# A nanobody against an ABM domain, side chain by side chain

Let's begin with the surface our binder covers, a patch of helices, strand and loop on an ABM domain-containing protein from Neptunomonas. The binder is a nanobody. Every structure and outcome here comes from computation, and no affinity has been measured.

Here is the target: MTGVVEVVTFRLAEGFTEMDVAKTCEGINTLLETQAGFQYRSQSHDGKGNWFDIIYWENMQAAHAGSAVFMEHPAGKALCTLIDENTCVVRHMPVLTSTMACEASNQSA

And here is the starting nanobody: QVQLVESGGGLVQAGGSLRLSCAASGFTFSSRNMYWYRQAPGKEREWVAAIESDGITKEYADSVKGRFTISRDNAKNTVYLQMNSLKPEDTAVYYCYVDLSGAYWGQGTQVTVSA

A model of the two together, with the target as the first chain:
């Protein structure tokens, strides 16, 4: 059994800033926590205008189901309107290996 | 304006084949990933297949893997779903989908597989 990583890379449309993206974060995180198979999300940028949204899912079906819900939901649309869609690339890849910090995992197991 | 028009659905016996088409317009088709979803009566819409803009990277739901093939023709702005070895549980409305600045769905085409 292997998880799936979704990697979304994009640049912002003209007139939008990091502050605009930050406003979308809470709604998106709340939405994703309701999605079957959702595991983890991080969003980052490289300081050069390139953004990276990285999401882990239990399997490919969960990733695509979650993505479709995201694109229809107001929380997802709020982010999508900030993105220069000509720069947006979405990839889904099987997770070959993963490691989490030992201390947190040992206490929960 | 974005339009997705599916065709090719119909009634077929179990074990048979169908080929669905989705004609796309209103966006740069060759730069976007394209998807097929389906919805059976009383069930939630589920993902079936994906093809990336390169026409090479393809993914399938486990339930259709080995039986269905997604393909695209960028010159015709069309995505296809070849469905072989059809089963009654494949009965559903099939939707073409693209994610631009929002979700865009076709109207759907009915596929009915009789035992």

Numbering runs sequentially along each chain, without an antibody scheme. At the start, the binder's W47, E59, Y35, Y37 and W105 lie along the target's helical residues M60, Q61, H64, A68 and E72. In CDR1, R32 and N33 hydrogen-bond to the backbone of target E85 and V90, respectively, while CDR3 meets target M71, E72 and E85. A script chooses the mutations, and we compare each variant with the best so far, our working design.

## CDR2 and its neighbors

We start with R to K at position 32, E to Y at position 52 and T to S at position 57. Predicted binding after these mutations improves. K32 keeps the bond to the backbone of target E85. Where E52 only grazes the target's strand, Y52 rests against R91 and bonds to the backbone of H92. Target R91 also gains a hydrogen bond from binder S57 and a salt bridge from binder D54. That fuller engagement plausibly explains the gain, though we can't credit any one mutation. This becomes the working design.

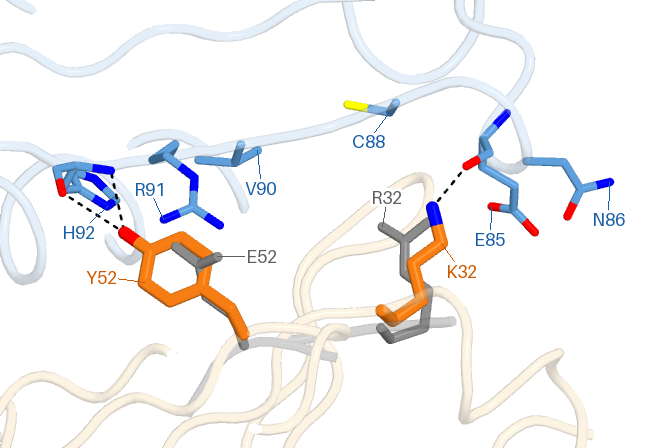
R to K at position 32 and E to Y at position 52, with old side chains gray, new ones orange, and target residues, including E85, R91 and H92, blue. Throughout, dashed lines are the polar contacts of just the one model drawn; a bond that most other predictions lack is treated as absent in the text.

Next come A to L at position 50, S to G at position 57 and G to N at position 102. The prediction places this variant far below the working design. L50 only brushes target H64 and H92, and N102 settles against target K77. Meanwhile, position 57 loses its bond to target R91, and binder A103 loses a backbone bond to target M71. The new contacts apparently fail to compensate.

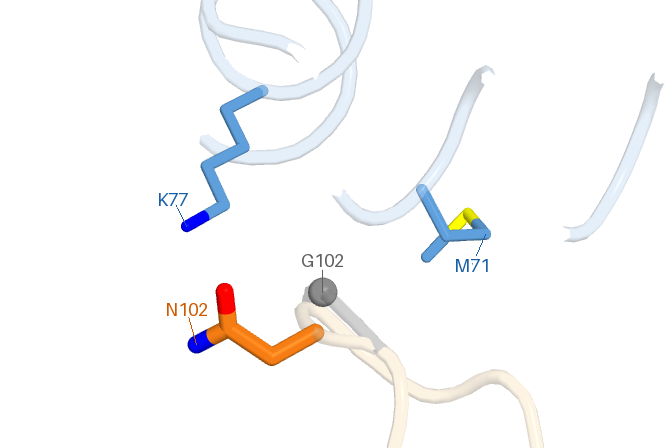
G to N at position 102, beside target M71 and K77.

Now take Y to F at position 35, Y to F at position 52 and S to G at position 57. This mutant is expected to bind far less avidly. All three mutations remove a hydroxyl, from residues that meet target H64, R91 or H92. Those groups may matter, but the variant can't be placed reliably on the target, so we have no new contacts to inspect.

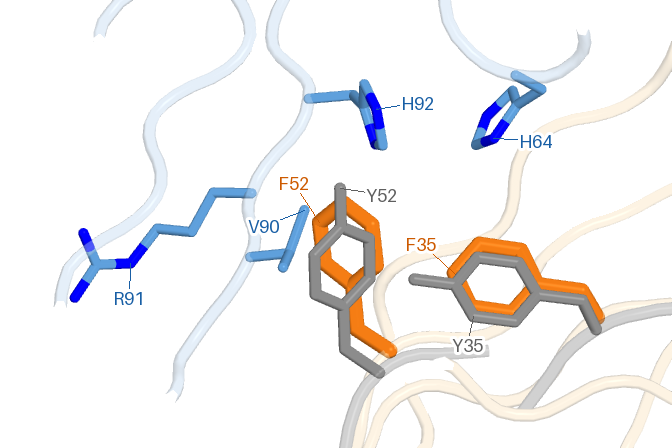
Y to F at positions 35 and 52, with target H64, V90, R91 and H92.

## CDR3 and the helical face

Consider Y to G at position 97, alone. Computed binding falls sharply. The tyrosine only skims target S67, A68 and M71, and glycine makes no lasting contact. So small a loss hardly explains the drop. Perhaps the ring supports the binder's own structure, or glycine leaves the base of CDR3 too flexible.

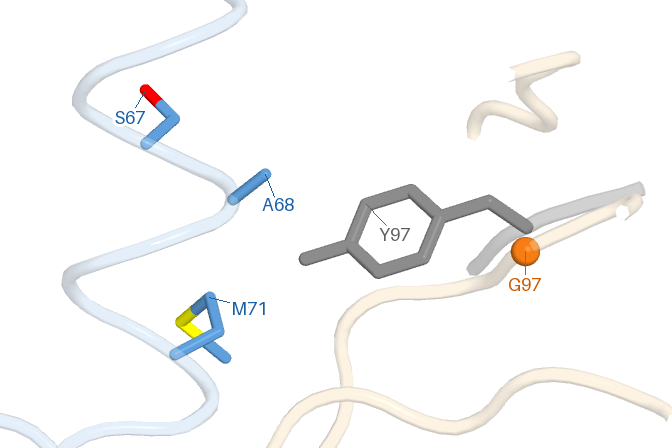
Y to G at position 97, near target S67, A68 and M71.

Here we combine Y to N at position 52, L to Y at position 100 and A to S at position 103. The calculation puts this well beneath the working design. Y100 leans on target E85, but N52 gives up the bond to target H92 and scarcely reaches R91. S103 keeps target E72 and loses M71. The binder also loses D54's salt bridge and W105's contact with target A68, which suggests loosening at both strand and helix.

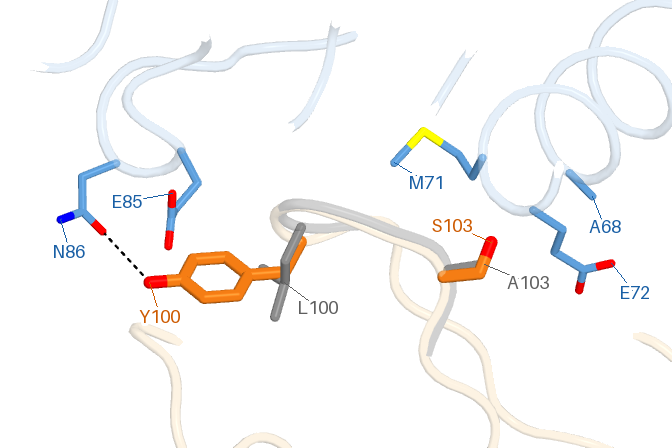
A to S at position 103 and L to Y at position 100, with target M71, E72 and E85.

What about Y to R at position 35, Y to N at position 52 and S to G at position 101? The mutant is predicted to bind much more weakly. No dependable arrangement of the complex emerges. Losing the rings that lie against target H64 and R91 is a reasonable suspect, but only a suspect.

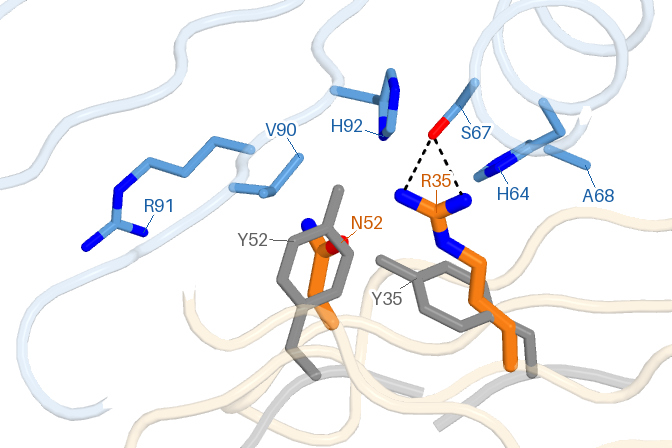
Y to R at position 35 and Y to N at position 52, with target H64, R91 and H92.

We move to Y to H at position 97, S to D at position 101 and G to S at position 102. Modelled binding is reduced. H97 has no stable partner, S102 only grazes target M71 and K77, and binder W105 comes off target A68. Where S101 bonds through its backbone to target E85, D101 brings a negative charge close to that glutamate, so repulsion probably contributes.

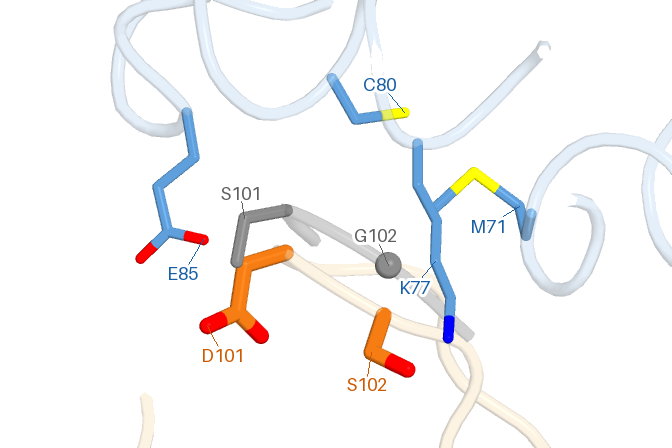
S to D at position 101 and G to S at position 102, with target M71, K77, C80 and E85.

Now try S to N at position 101 by itself. The prediction places it about level with the working design. The backbone bond to target E85 gives way to glancing contacts with target M71, C80 and E85, so that bond seems dispensable. We keep serine.

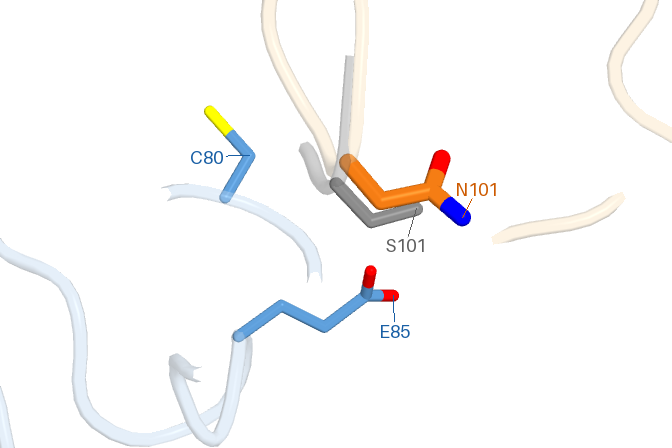
S to N at position 101, beside target C80 and E85.

The next variant has D to E at position 99, S to N at position 101 and A to G at position 103. It is expected to bind more avidly. E99 stays against target M71 and, being one carbon longer, reaches a hydrogen bond with target S67. N101 retains the backbone bond to target E85 here. G103 gives up alanine's hold on target M71 and E72, and binder R45 loses its salt bridge to E72. The S67 bond may outweigh those losses, although nothing isolates it. All three mutations go forward.

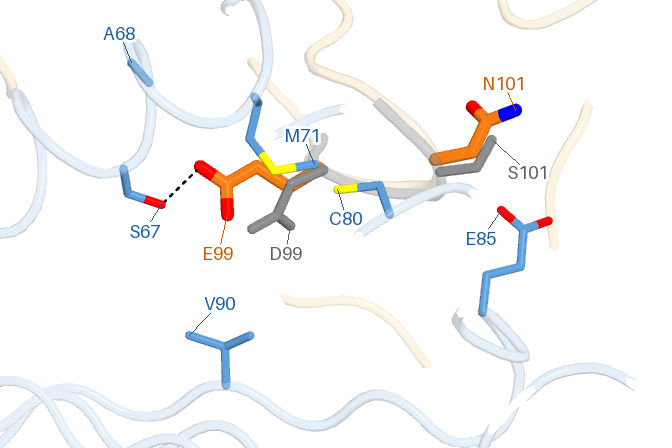
S to N at position 101 and D to E at position 99, with target S67, M71 and E85.

## Around target E85 and R91

On that background, we make K to Y at position 32, N to F at position 33 and G to V at position 102. Predicted binding drops steeply. K32 and N33 bond to the target's backbone at E85 and V90, and bulky rings may fit poorly there. With no trustworthy placement for the variant, that remains an inference.

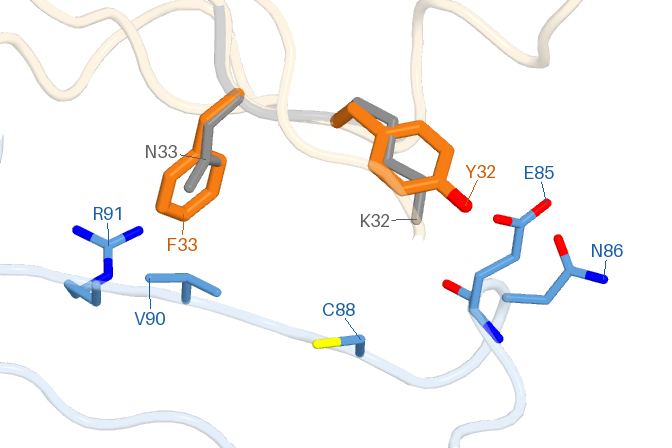
N to F at position 33 and K to Y at position 32, overlaid on the working design's pose near target E85, N86 and V90.

Then comes G to A at position 102. The calculation ranks it alongside the working design. Either residue just brushes target M71, and a new salt bridge between binder K32 and target E85 brings no evident benefit. Glycine stays.

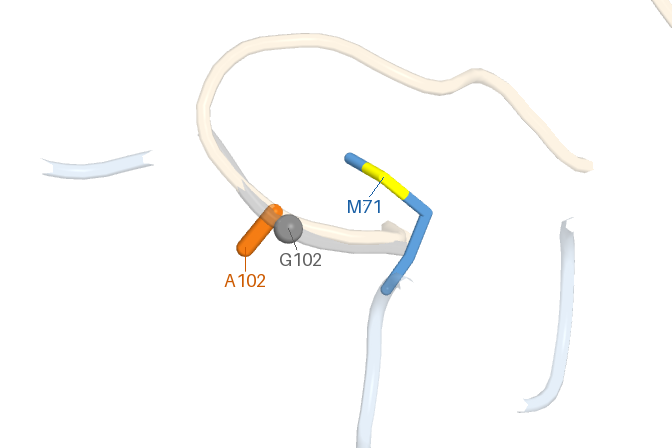
G to A at position 102, next to target M71.

Over in CDR2, we try D to E at position 54. This mutant is predicted to bind much as the working design does. Both acids form a salt bridge with target R91, so the pairing seems to tolerate either length. We keep aspartate.

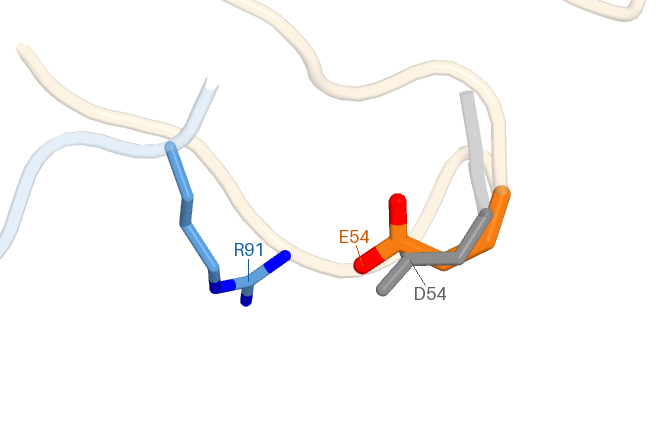
D to E at position 54, with target R91.

## CDR1 and the surrounding loops

Now consider S to L at position 31. Computed binding improves. Serine has no consistent partner, whereas leucine lies against target N86, and binder Y52 gains another hydrogen bond to target H92. The larger, nonpolar side chain probably covers surface that serine can't reach. L31 joins the working design.

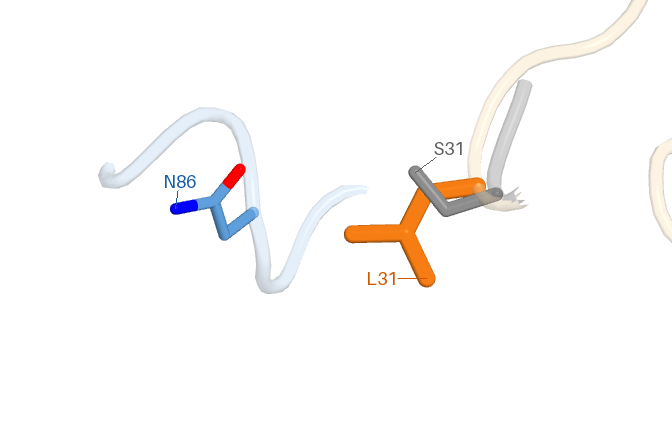
S to L at position 31, with target N86.

At the same site, we try L to T at position 31. The prediction places it below the working design. Threonine, short and polar like serine, loses the contact with target N86, which supports the idea that reach matters. Leucine stays.

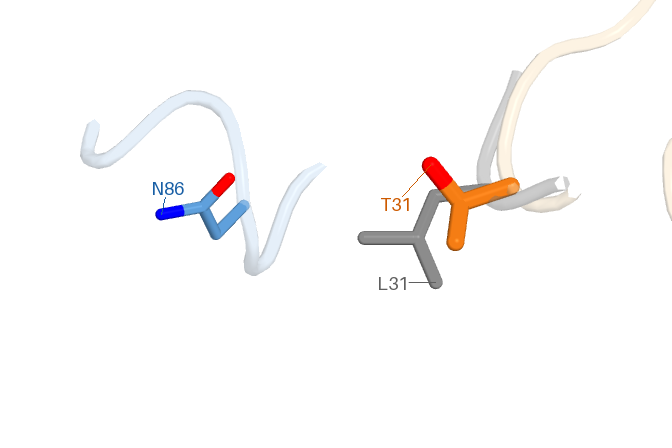
L to T at position 31, with target N86.

Back in CDR3, take E to Y at position 99. The mutant is expected to bind far less tightly. The ring lies against target S67, M71 and V90, but the hydrogen bond to S67 disappears. Binder K32 gains a bond to the backbone of target C88, while Y52 loses one to target H92 and Y97 loses its packing against target A68. The bulk may be nudging the binder out of position.

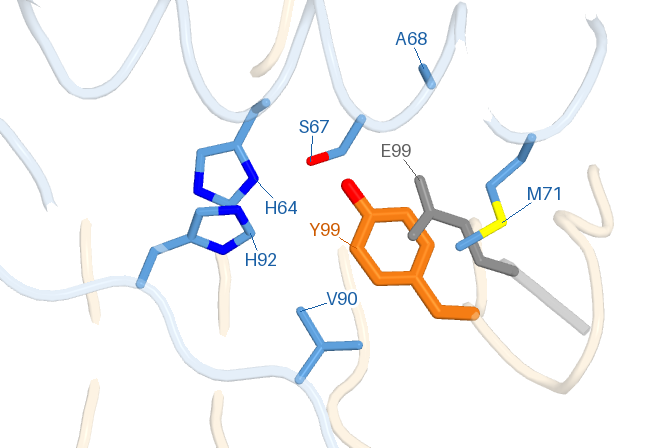
E to Y at position 99, among target S67, A68, M71 and V90.

Now combine N to F at position 33, Y to D at position 52 and N to K at position 101. Modelled binding is greatly reduced. K101 rests on target E85, which N101 by now only grazes. But F33 loses the bond to target V90, D52 loses both target R91 and H92, and binder S57 lets go of R91. Release of the strand is the likeliest explanation.

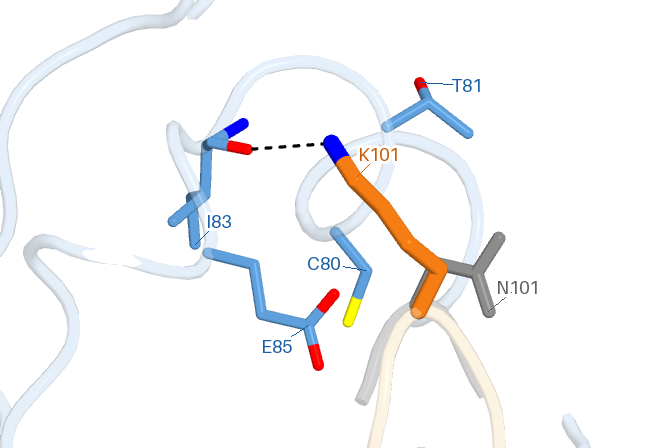
N to K at position 101, with target C80, T81, I83 and E85.

## The whole interface

The best design carries L31, K32, Y52, S57, E99, N101 and G103, and its predicted binding is far better than the starting nanobody's.

Here is its sequence: QVQLVESGGGLVQAGGSLRLSCAASGFTFSLKNMYWYRQAPGKEREWVAAIYSDGISKEYADSVKGRFTISRDNAKNTVYLQMNSLKPEDTAVYYCYVELNGGYWGQGTQVTVSA

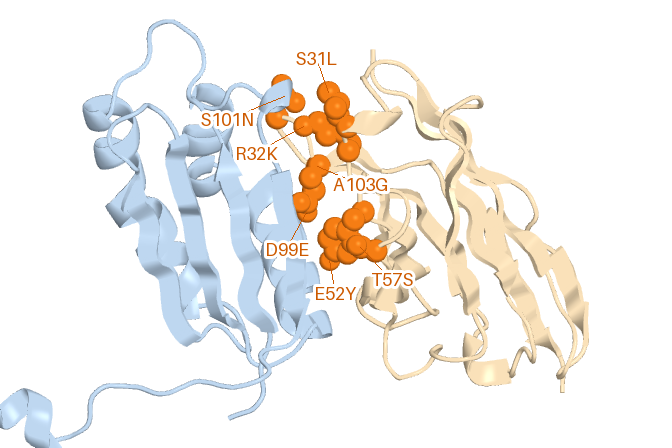
The final complex, with the target pale blue, the binder pale orange and side chains that differ from the start as orange spheres.

So what does this target want? Along its strand, the predictions favor tyrosine at binder position 52 against R91 and H92, an acid at 54 and serine at 57 to meet R91, and asparagine at 33 for the backbone of V90. On its helical face, they favor keeping the binder's aromatic Y35 and Y97, with glutamate at 99 reaching target S67. Binder Y37, W47, E59 and W105 also carry that face, though no variant tests them. Near target N86 and E85, they favor leucine at 31 and a long hydrogen-bond donor at 32.

The predictions argue against glycine at 97, tyrosine at 99 and short polar residues at 31. Less certainly, since these mutations come in groups, they also discourage rings at 32 and 33, glycine at 57, an acid at 101, and replacing the tyrosines at 35 and 52.